# Nanobody design against a bacterial cupin domain-containing protein

Target sequence: MISRYSPEAEFHTSEQCHILELHNSPLDEGCSIARARVEPGVTTQLHALHGTAERYVILTGEGQVSLGGRETLTVGELDVVTIAAGESQCITNIGEQDLVFLCVCTPRFRQENYVNLEP

Starting nanobody (the binder), numbered sequentially along the chain: QVQLVETGGGLVQPGGSLKLSCAASGSLSNFATVGWYRQAPGKQRELVATMNYRGRTYSEDSVKGRFTISRDNAKNTVYLQMNSLKPEDTAVYYCNARDLKNIAVGYWGQGTQVTVSS

All structures and binding outcomes here come from computational prediction, not from measurement.

## Trial 1: T57V/R98I

The predicted effect of T57V/R98I on binding, judged against the starting design, is a large reduction. The variant cannot be placed reliably on the target. The binder's Arg98, in CDR3, normally rests against target Thr43 and forms a salt bridge with Glu118, which isoleucine cannot do. Thr57 in CDR2 only grazes target Pro40, so the lost charge is the likelier cause. The starting sequence remains the working design.

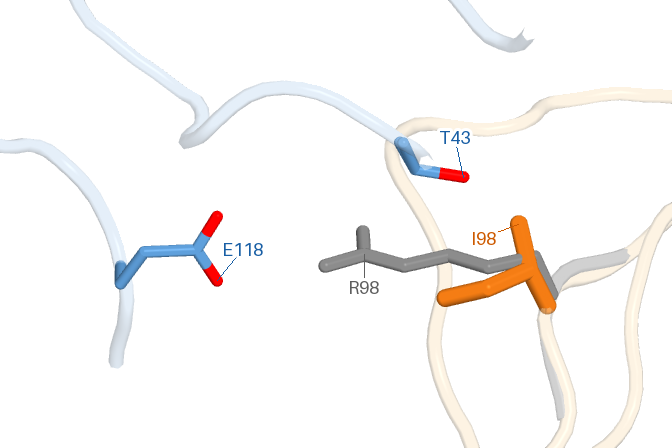
R98I beside target Thr43 and Glu118, with the old side chain in gray, the new one in orange and target residues in blue. Only one of the repeated predictions is pictured each time, with dashes for its possible hydrogen bonds; the discussion ignores those that don't recur across predictions.

## Trial 2: R98T/K101E

With R98T/K101E in place, the binder is predicted to bind far worse, and no dependable complex emerges. Threonine is too short and lacks the charge to replace Arg98 at target Glu118. The binder's Lys101 hydrogen-bonds to target Thr72 through its backbone, which glutamate could in principle also do, but the reversed charge may be unwelcome near the target's acidic residues. Neither substitution is kept.

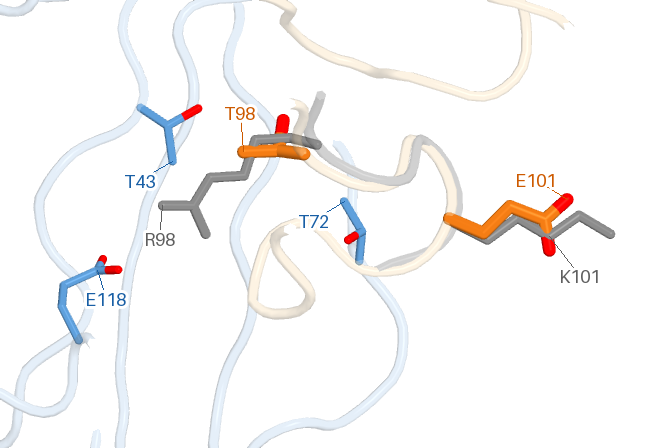
R98T and K101E with target Thr43, Thr72 and Glu118.

## Trial 3: T50Y/T57W

What is modeled here is T50Y/T57W, and it appears to impair binding severely, leaving the binder's position uncertain. Thr50 in CDR2 sits against target Gly41 and hydrogen-bonds to its backbone. Glycine lets a partner approach closely, so a tyrosine ring may not fit where threonine does. Tryptophan adds further bulk near target Pro40. Both are dropped.

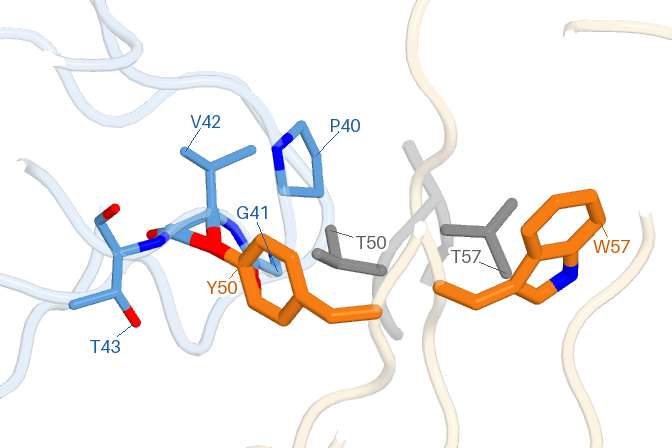
T50Y and T57W with target Pro40, Gly41, Val42 and Thr43.

## Trial 4: A32L/T33V/V34M

For A32L/T33V/V34M, the computed effect on binding is a large reduction, with no trustworthy binding mode. Within CDR1, Ala32 brushes target Gln64, Thr33 lies against Gly41, and Val34 has no consistent contact. Valine keeps threonine's shape but lacks its hydroxyl, while leucine adds bulk. These contacts do not single out a cause, and the working design stands.

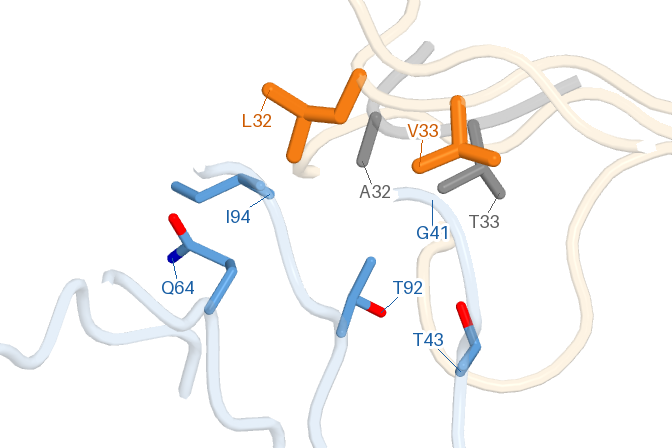
A32L and T33V with target Gly41, Thr43, Gln64, Thr92 and Ile94.

## Trial 5: Y58D/R98P/L100N

Carrying Y58D/R98P/L100N, the binder is expected to bind far worse and finds no reliable placement. Tyr58 in CDR2 covers target Glu39 and Val42, and aspartate would replace that ring with a negative charge beside a glutamate. Proline removes the Arg98 salt bridge and constrains CDR3, where the backbone of Leu100 bonds to target Thr72. Any of these could contribute, and none is retained.

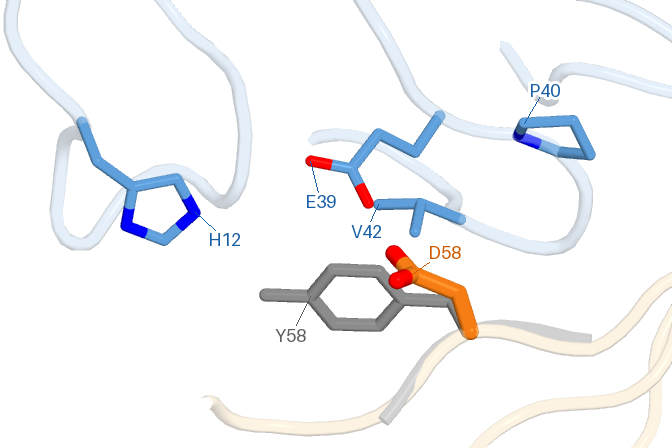
Y58D overlaid on the working design's pose, near target His12, Glu39, Pro40 and Val42.

## Trial 6: Y53G/R98Q

The model of Y53G/R98Q suggests greatly impaired binding, again without a convincing complex. Glycine removes the contact between the binder's Tyr53 and target Ile94. Glutamine is long and polar, but cannot pair charges with target Glu118. Each Arg98 replacement so far has fared badly, which suggests the charge matters, although each came with other substitutions. The pair is discarded.

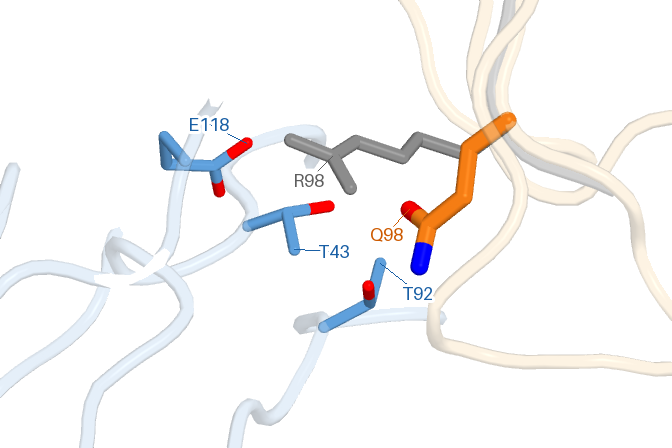
R98Q overlaid on the working design's pose, near target Thr43, Thr92 and Glu118.

## Trial 7: V34M/N52T/Y53Q

The predicted effect of V34M/N52T/Y53Q, judged against the working design, is a large improvement. The binder's Asn52 had touched target Gly41 and hydrogen-bonded to the backbone of Asn93 and Gly95, whereas Thr52 rests against Pro40 and Ile94. Gln53 gives up tyrosine's contact with Ile94, and Met34 stays clear of the target.

Elsewhere, binder Leu47 leaves target Gln16, and binder Arg54 and Asn102 lose bonds to the backbone of Ile94 and Arg70, respectively. The contacts, mostly losses, do not explain the gain. All three substitutions enter the working design.

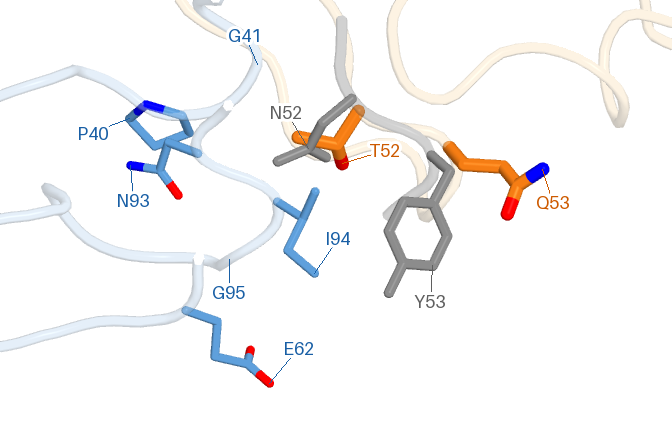
N52T and Y53Q with target Pro40, Gly41, Glu62, Asn93, Ile94 and Gly95.

## Trial 8: T50S/L100I/K101Y

With T50S/L100I/K101Y in place, the binder is predicted to bind far worse, and its orientation is unresolved. Serine keeps the hydroxyl of Thr50 but lacks the methyl group that may help it fit against target Gly41 and Val42. Leu100 now only skims target Gln64 and Thr72, but branched isoleucine and bulky tyrosine could disturb the backbone bonding of residue 101 to Thr72. None is adopted.

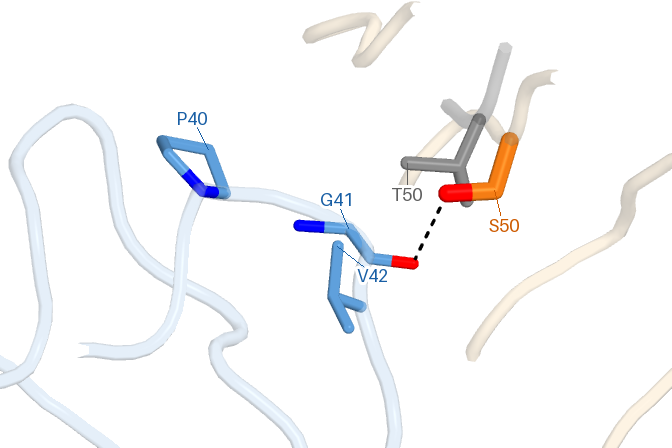
T50S with target Pro40, Gly41 and Val42.

## Trial 9: T52N/R56Y

What is modeled next is T52N/R56Y, and it appears to enhance binding. The restored Asn52 touches target Gly41 and Ile94 and hydrogen-bonds to the backbone of Asn93, Ile94 and Gly95, a loop that suits an amide able to both donate and accept. Tyr56 lies across target Gly95 and Glu96, giving up arginine's salt bridge and hydrogen bond with Glu96 and its contact with Pro40.

Binder Arg54 also settles against target Ile94, while Ile103 leaves Thr92. A closer fit around the loop may outweigh the lost charge pair, though neither substitution is tested alone. Both are carried forward.

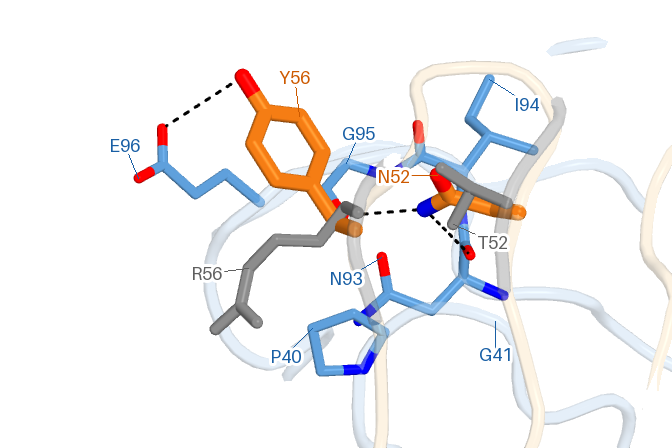
T52N and R56Y with target Pro40, Gly41 and the stretch from Asn93 to Glu96.

## Trial 10: N52Q/I103V

For N52Q/I103V, the computed effect is a large reduction in binding. Gln52, one methylene longer, retains only the bond to the backbone of target Ile94, and binder Arg54 no longer rests on that residue. In CDR3, Ile103 had nestled among target Val65, Ser66, Cys90 and Ile91. The shorter valine touches Gln64 and Thr92 instead, keeping its backbone bond to Thr72.

New contacts from binder Tyr58 to Glu39 and Asn102 to Glu71 do not compensate. Side-chain length may matter at both sites, and the working design is unchanged.

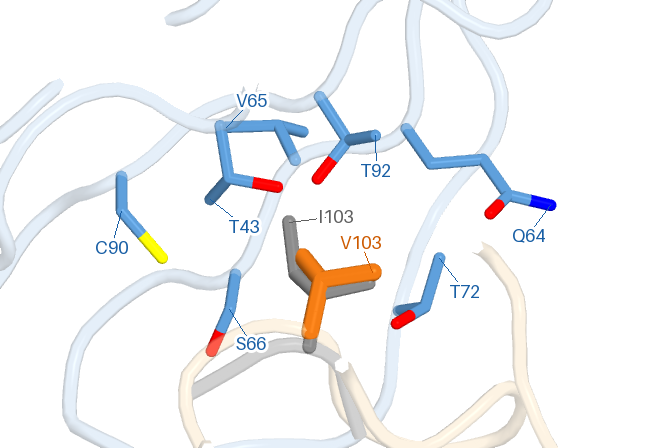
I103V with target Thr43, Gln64, Val65, Ser66, Thr72, Cys90 and Thr92.

## Trial 11: T57L/Y58R

Bearing T57L/Y58R, the binder is expected to bind far worse. Leu57 grazes target Pro40 much as threonine did. Arg58 gains a salt bridge with target Glu39 but loses tyrosine's contacts with Pro40 and Val42. Binder Ala104 also leaves target Leu46, while Asn102 meets Glu71. An exposed charge pair seems a poor exchange for a ring covering nonpolar surface, and both substitutions are set aside.

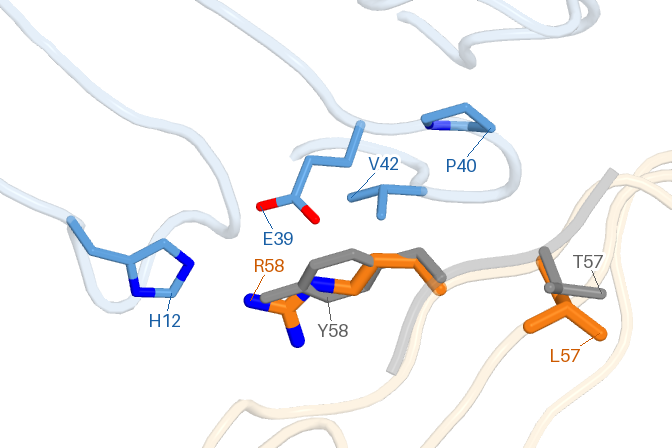
T57L and Y58R with target His12, Glu39, Pro40 and Val42.

## Trial 12: Y56K/I103P/A104S

The model of Y56K/I103P/A104S points to strongly impaired binding. Lys56 touches target Pro40 and Glu96 but leaves Gly95, and binder Asn52 and Arg54 loosen their hold on Ile94. Pro103 moves from isoleucine's site to target Gln64, Thr72 and Thr92. It loses the backbone bond to Thr72, consistent with proline's lack of an amide hydrogen.

Ser104 keeps alanine's contact with target Leu46, and the binder's Leu100 gains a backbone bond to Gln64. The damage probably lies at positions 56 and 103, and nothing is kept.

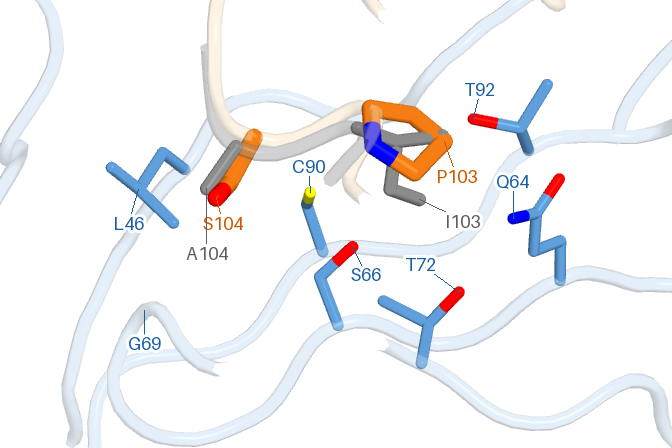
I103P and A104S with target residues including Leu46, Gln64, Ser66, Thr72 and Cys90.

## Trial 13: A32S/G106A

The predicted effect of A32S/G106A on binding is an improvement. Where the binder's Ala32 only brushed target Gln64, serine forms a hydrogen bond with little added bulk. Position 106 has no lasting target contact before or after, although alanine could stiffen the end of CDR3. The new bond is the visible explanation, but its share is not isolated. Both join the working design.

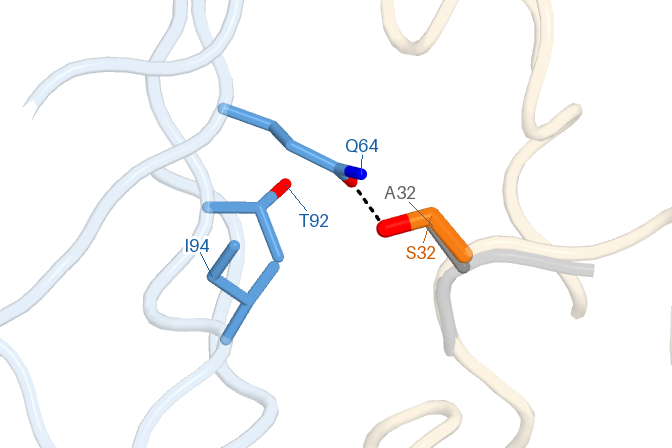
A32S with target Gln64, Thr92 and Ile94.

## Trial 14: R54E/I103M

With R54E/I103M in place, the binder is predicted to bind far worse. Arg54 had formed a salt bridge with target Glu62, leaned on Ile94 and bonded to its backbone. Glutamate only skims Ile94 and probably repels Glu62. Met103 retains much of isoleucine's packing but loses target Ile91 and the backbone bond to Thr72.

Binder Ser32, Thr33 and Asn102 also lose interactions with Gln64, Gly41 and Thr72, respectively. Added contacts from binder Leu47 to Gln16 and Asn102 to Gly69 do not make up the difference, and the pair is dropped.

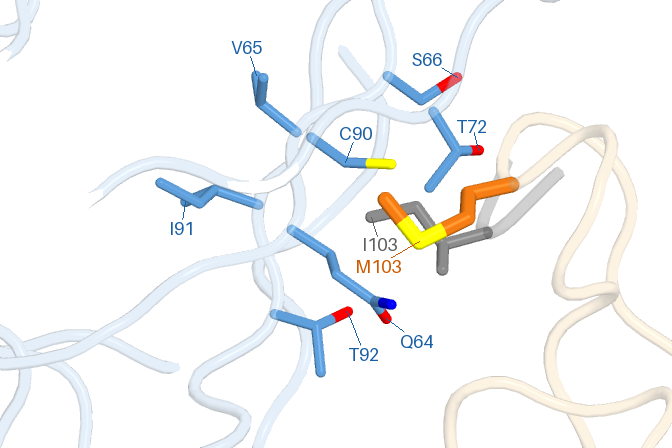
I103M with target Gln64, Val65, Ser66, Thr72, Cys90, Ile91 and Thr92.

## Trial 15: S32R/Y58L/I103K

What is modeled in this case is S32R/Y58L/I103K, and it appears to impair binding severely, with no credible docking. Lysine would put a charge into the snug site that Ile103 fills beside target Val65, Cys90 and Ile91. Arginine is much larger than the serine that bonds to target Gln64, and leucine lacks tyrosine's flat face for Glu39 and Val42. Their separate effects are unknown, and none is retained.

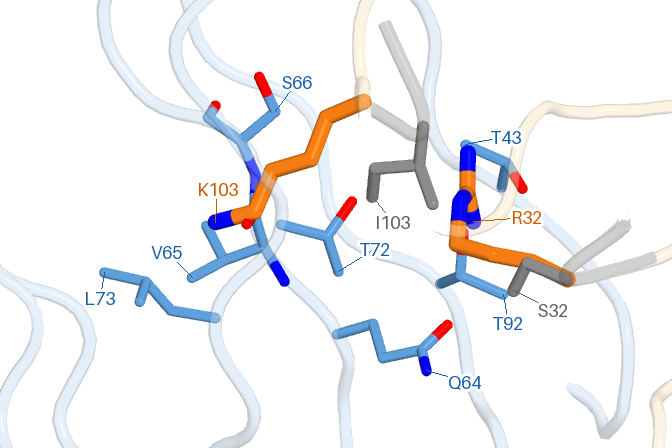
S32R and I103K overlaid on the working design's pose, near target residues including Gln64, Val65, Thr72 and Thr92.

## Trial 16: S32L/Y58N

For S32L/Y58N, the computed effect is a reduction in binding. Leu32 trades serine's hydrogen bond for packing against target Gln64, Thr92 and Ile94. Asn58 hydrogen-bonds to target Glu39 but leaves Val42. Binder Leu100, Lys101 and Asn102 all lose backbone bonds to Thr72, suggesting that CDR3 shifts. Leucine can evidently be accommodated at position 32, so its bulk alone may not explain trial 4. The working design stands.

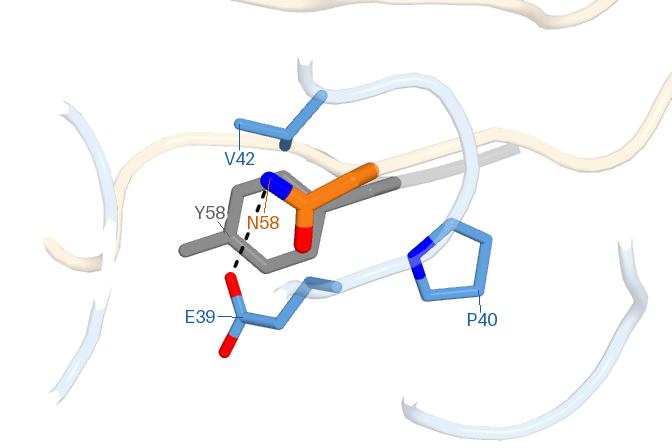
Y58N with target Glu39, Pro40 and Val42.

## Trial 17: Y58N/K101N/I103Q

Given Y58N/K101N/I103Q, the binder is expected to bind far worse, and no reliable complex forms. Asn58 again removes the ring over target Val42, Asn101 alters the segment bonded to Thr72, and Gln103 brings a polar amide toward Val65, Cys90 and Ile91. Since Asn58 allowed a defined complex in trial 16, the CDR3 substitutions are the stronger suspects. None is carried forward.

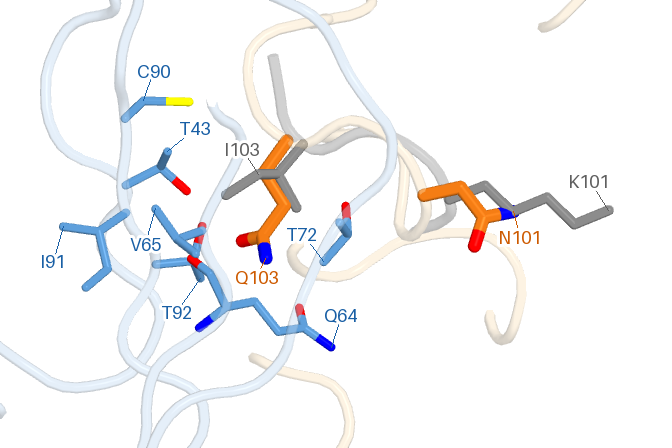
K101N and I103Q overlaid on the working design's pose, near target residues including Val65, Thr72, Cys90 and Ile91.

## Final design and target preferences

The best design is that of trial 13, which differs from the start by A32S/V34M/Y53Q/R56Y/G106A. Its interface is modeled with confidence, and it is predicted to bind far better than the starting nanobody.

Final sequence: QVQLVETGGGLVQPGGSLKLSCAASGSLSNFSTMGWYRQAPGKQRELVATMNQRGYTYSEDSVKGRFTISRDNAKNTVYLQMNSLKPEDTAVYYCNARDLKNIAVAYWGQGTQVTVSS

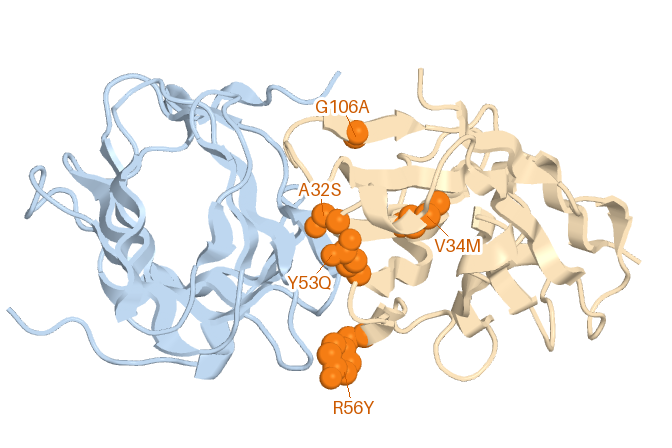
The final complex, with the target in pale blue, the binder in pale orange and side chains that differ from the start as orange spheres.

Because substitutions came in groups, preferences at single positions are inferences. In CDR1 and CDR2, the predictions favor a small hydrogen-bonding Ser32 at target Gln64, and compact threonines at 33 and 50 against Gly41. They favor the short amide of Asn52 for the Asn93–Gly95 backbone, a positive Arg54 for Glu62, and aromatic rings at 56 and 58 over Gly95/Glu96 and Glu39/Val42.

In CDR3, they favor Arg98 opposite target Glu118, a backbone from 100 to 103 that bonds to Thr72, and Asn102 reaching Ser66 and Gly69. Position 103 suits a branched, nonpolar isoleucine among Val65, Cys90 and Ile91, with Ala104 against Leu46.

The predictions argue against crowding target Gly41, removing the positive charge at binder position 54 or 98, replacing Ile103, or trading Tyr58 for a residue that engages only Glu39.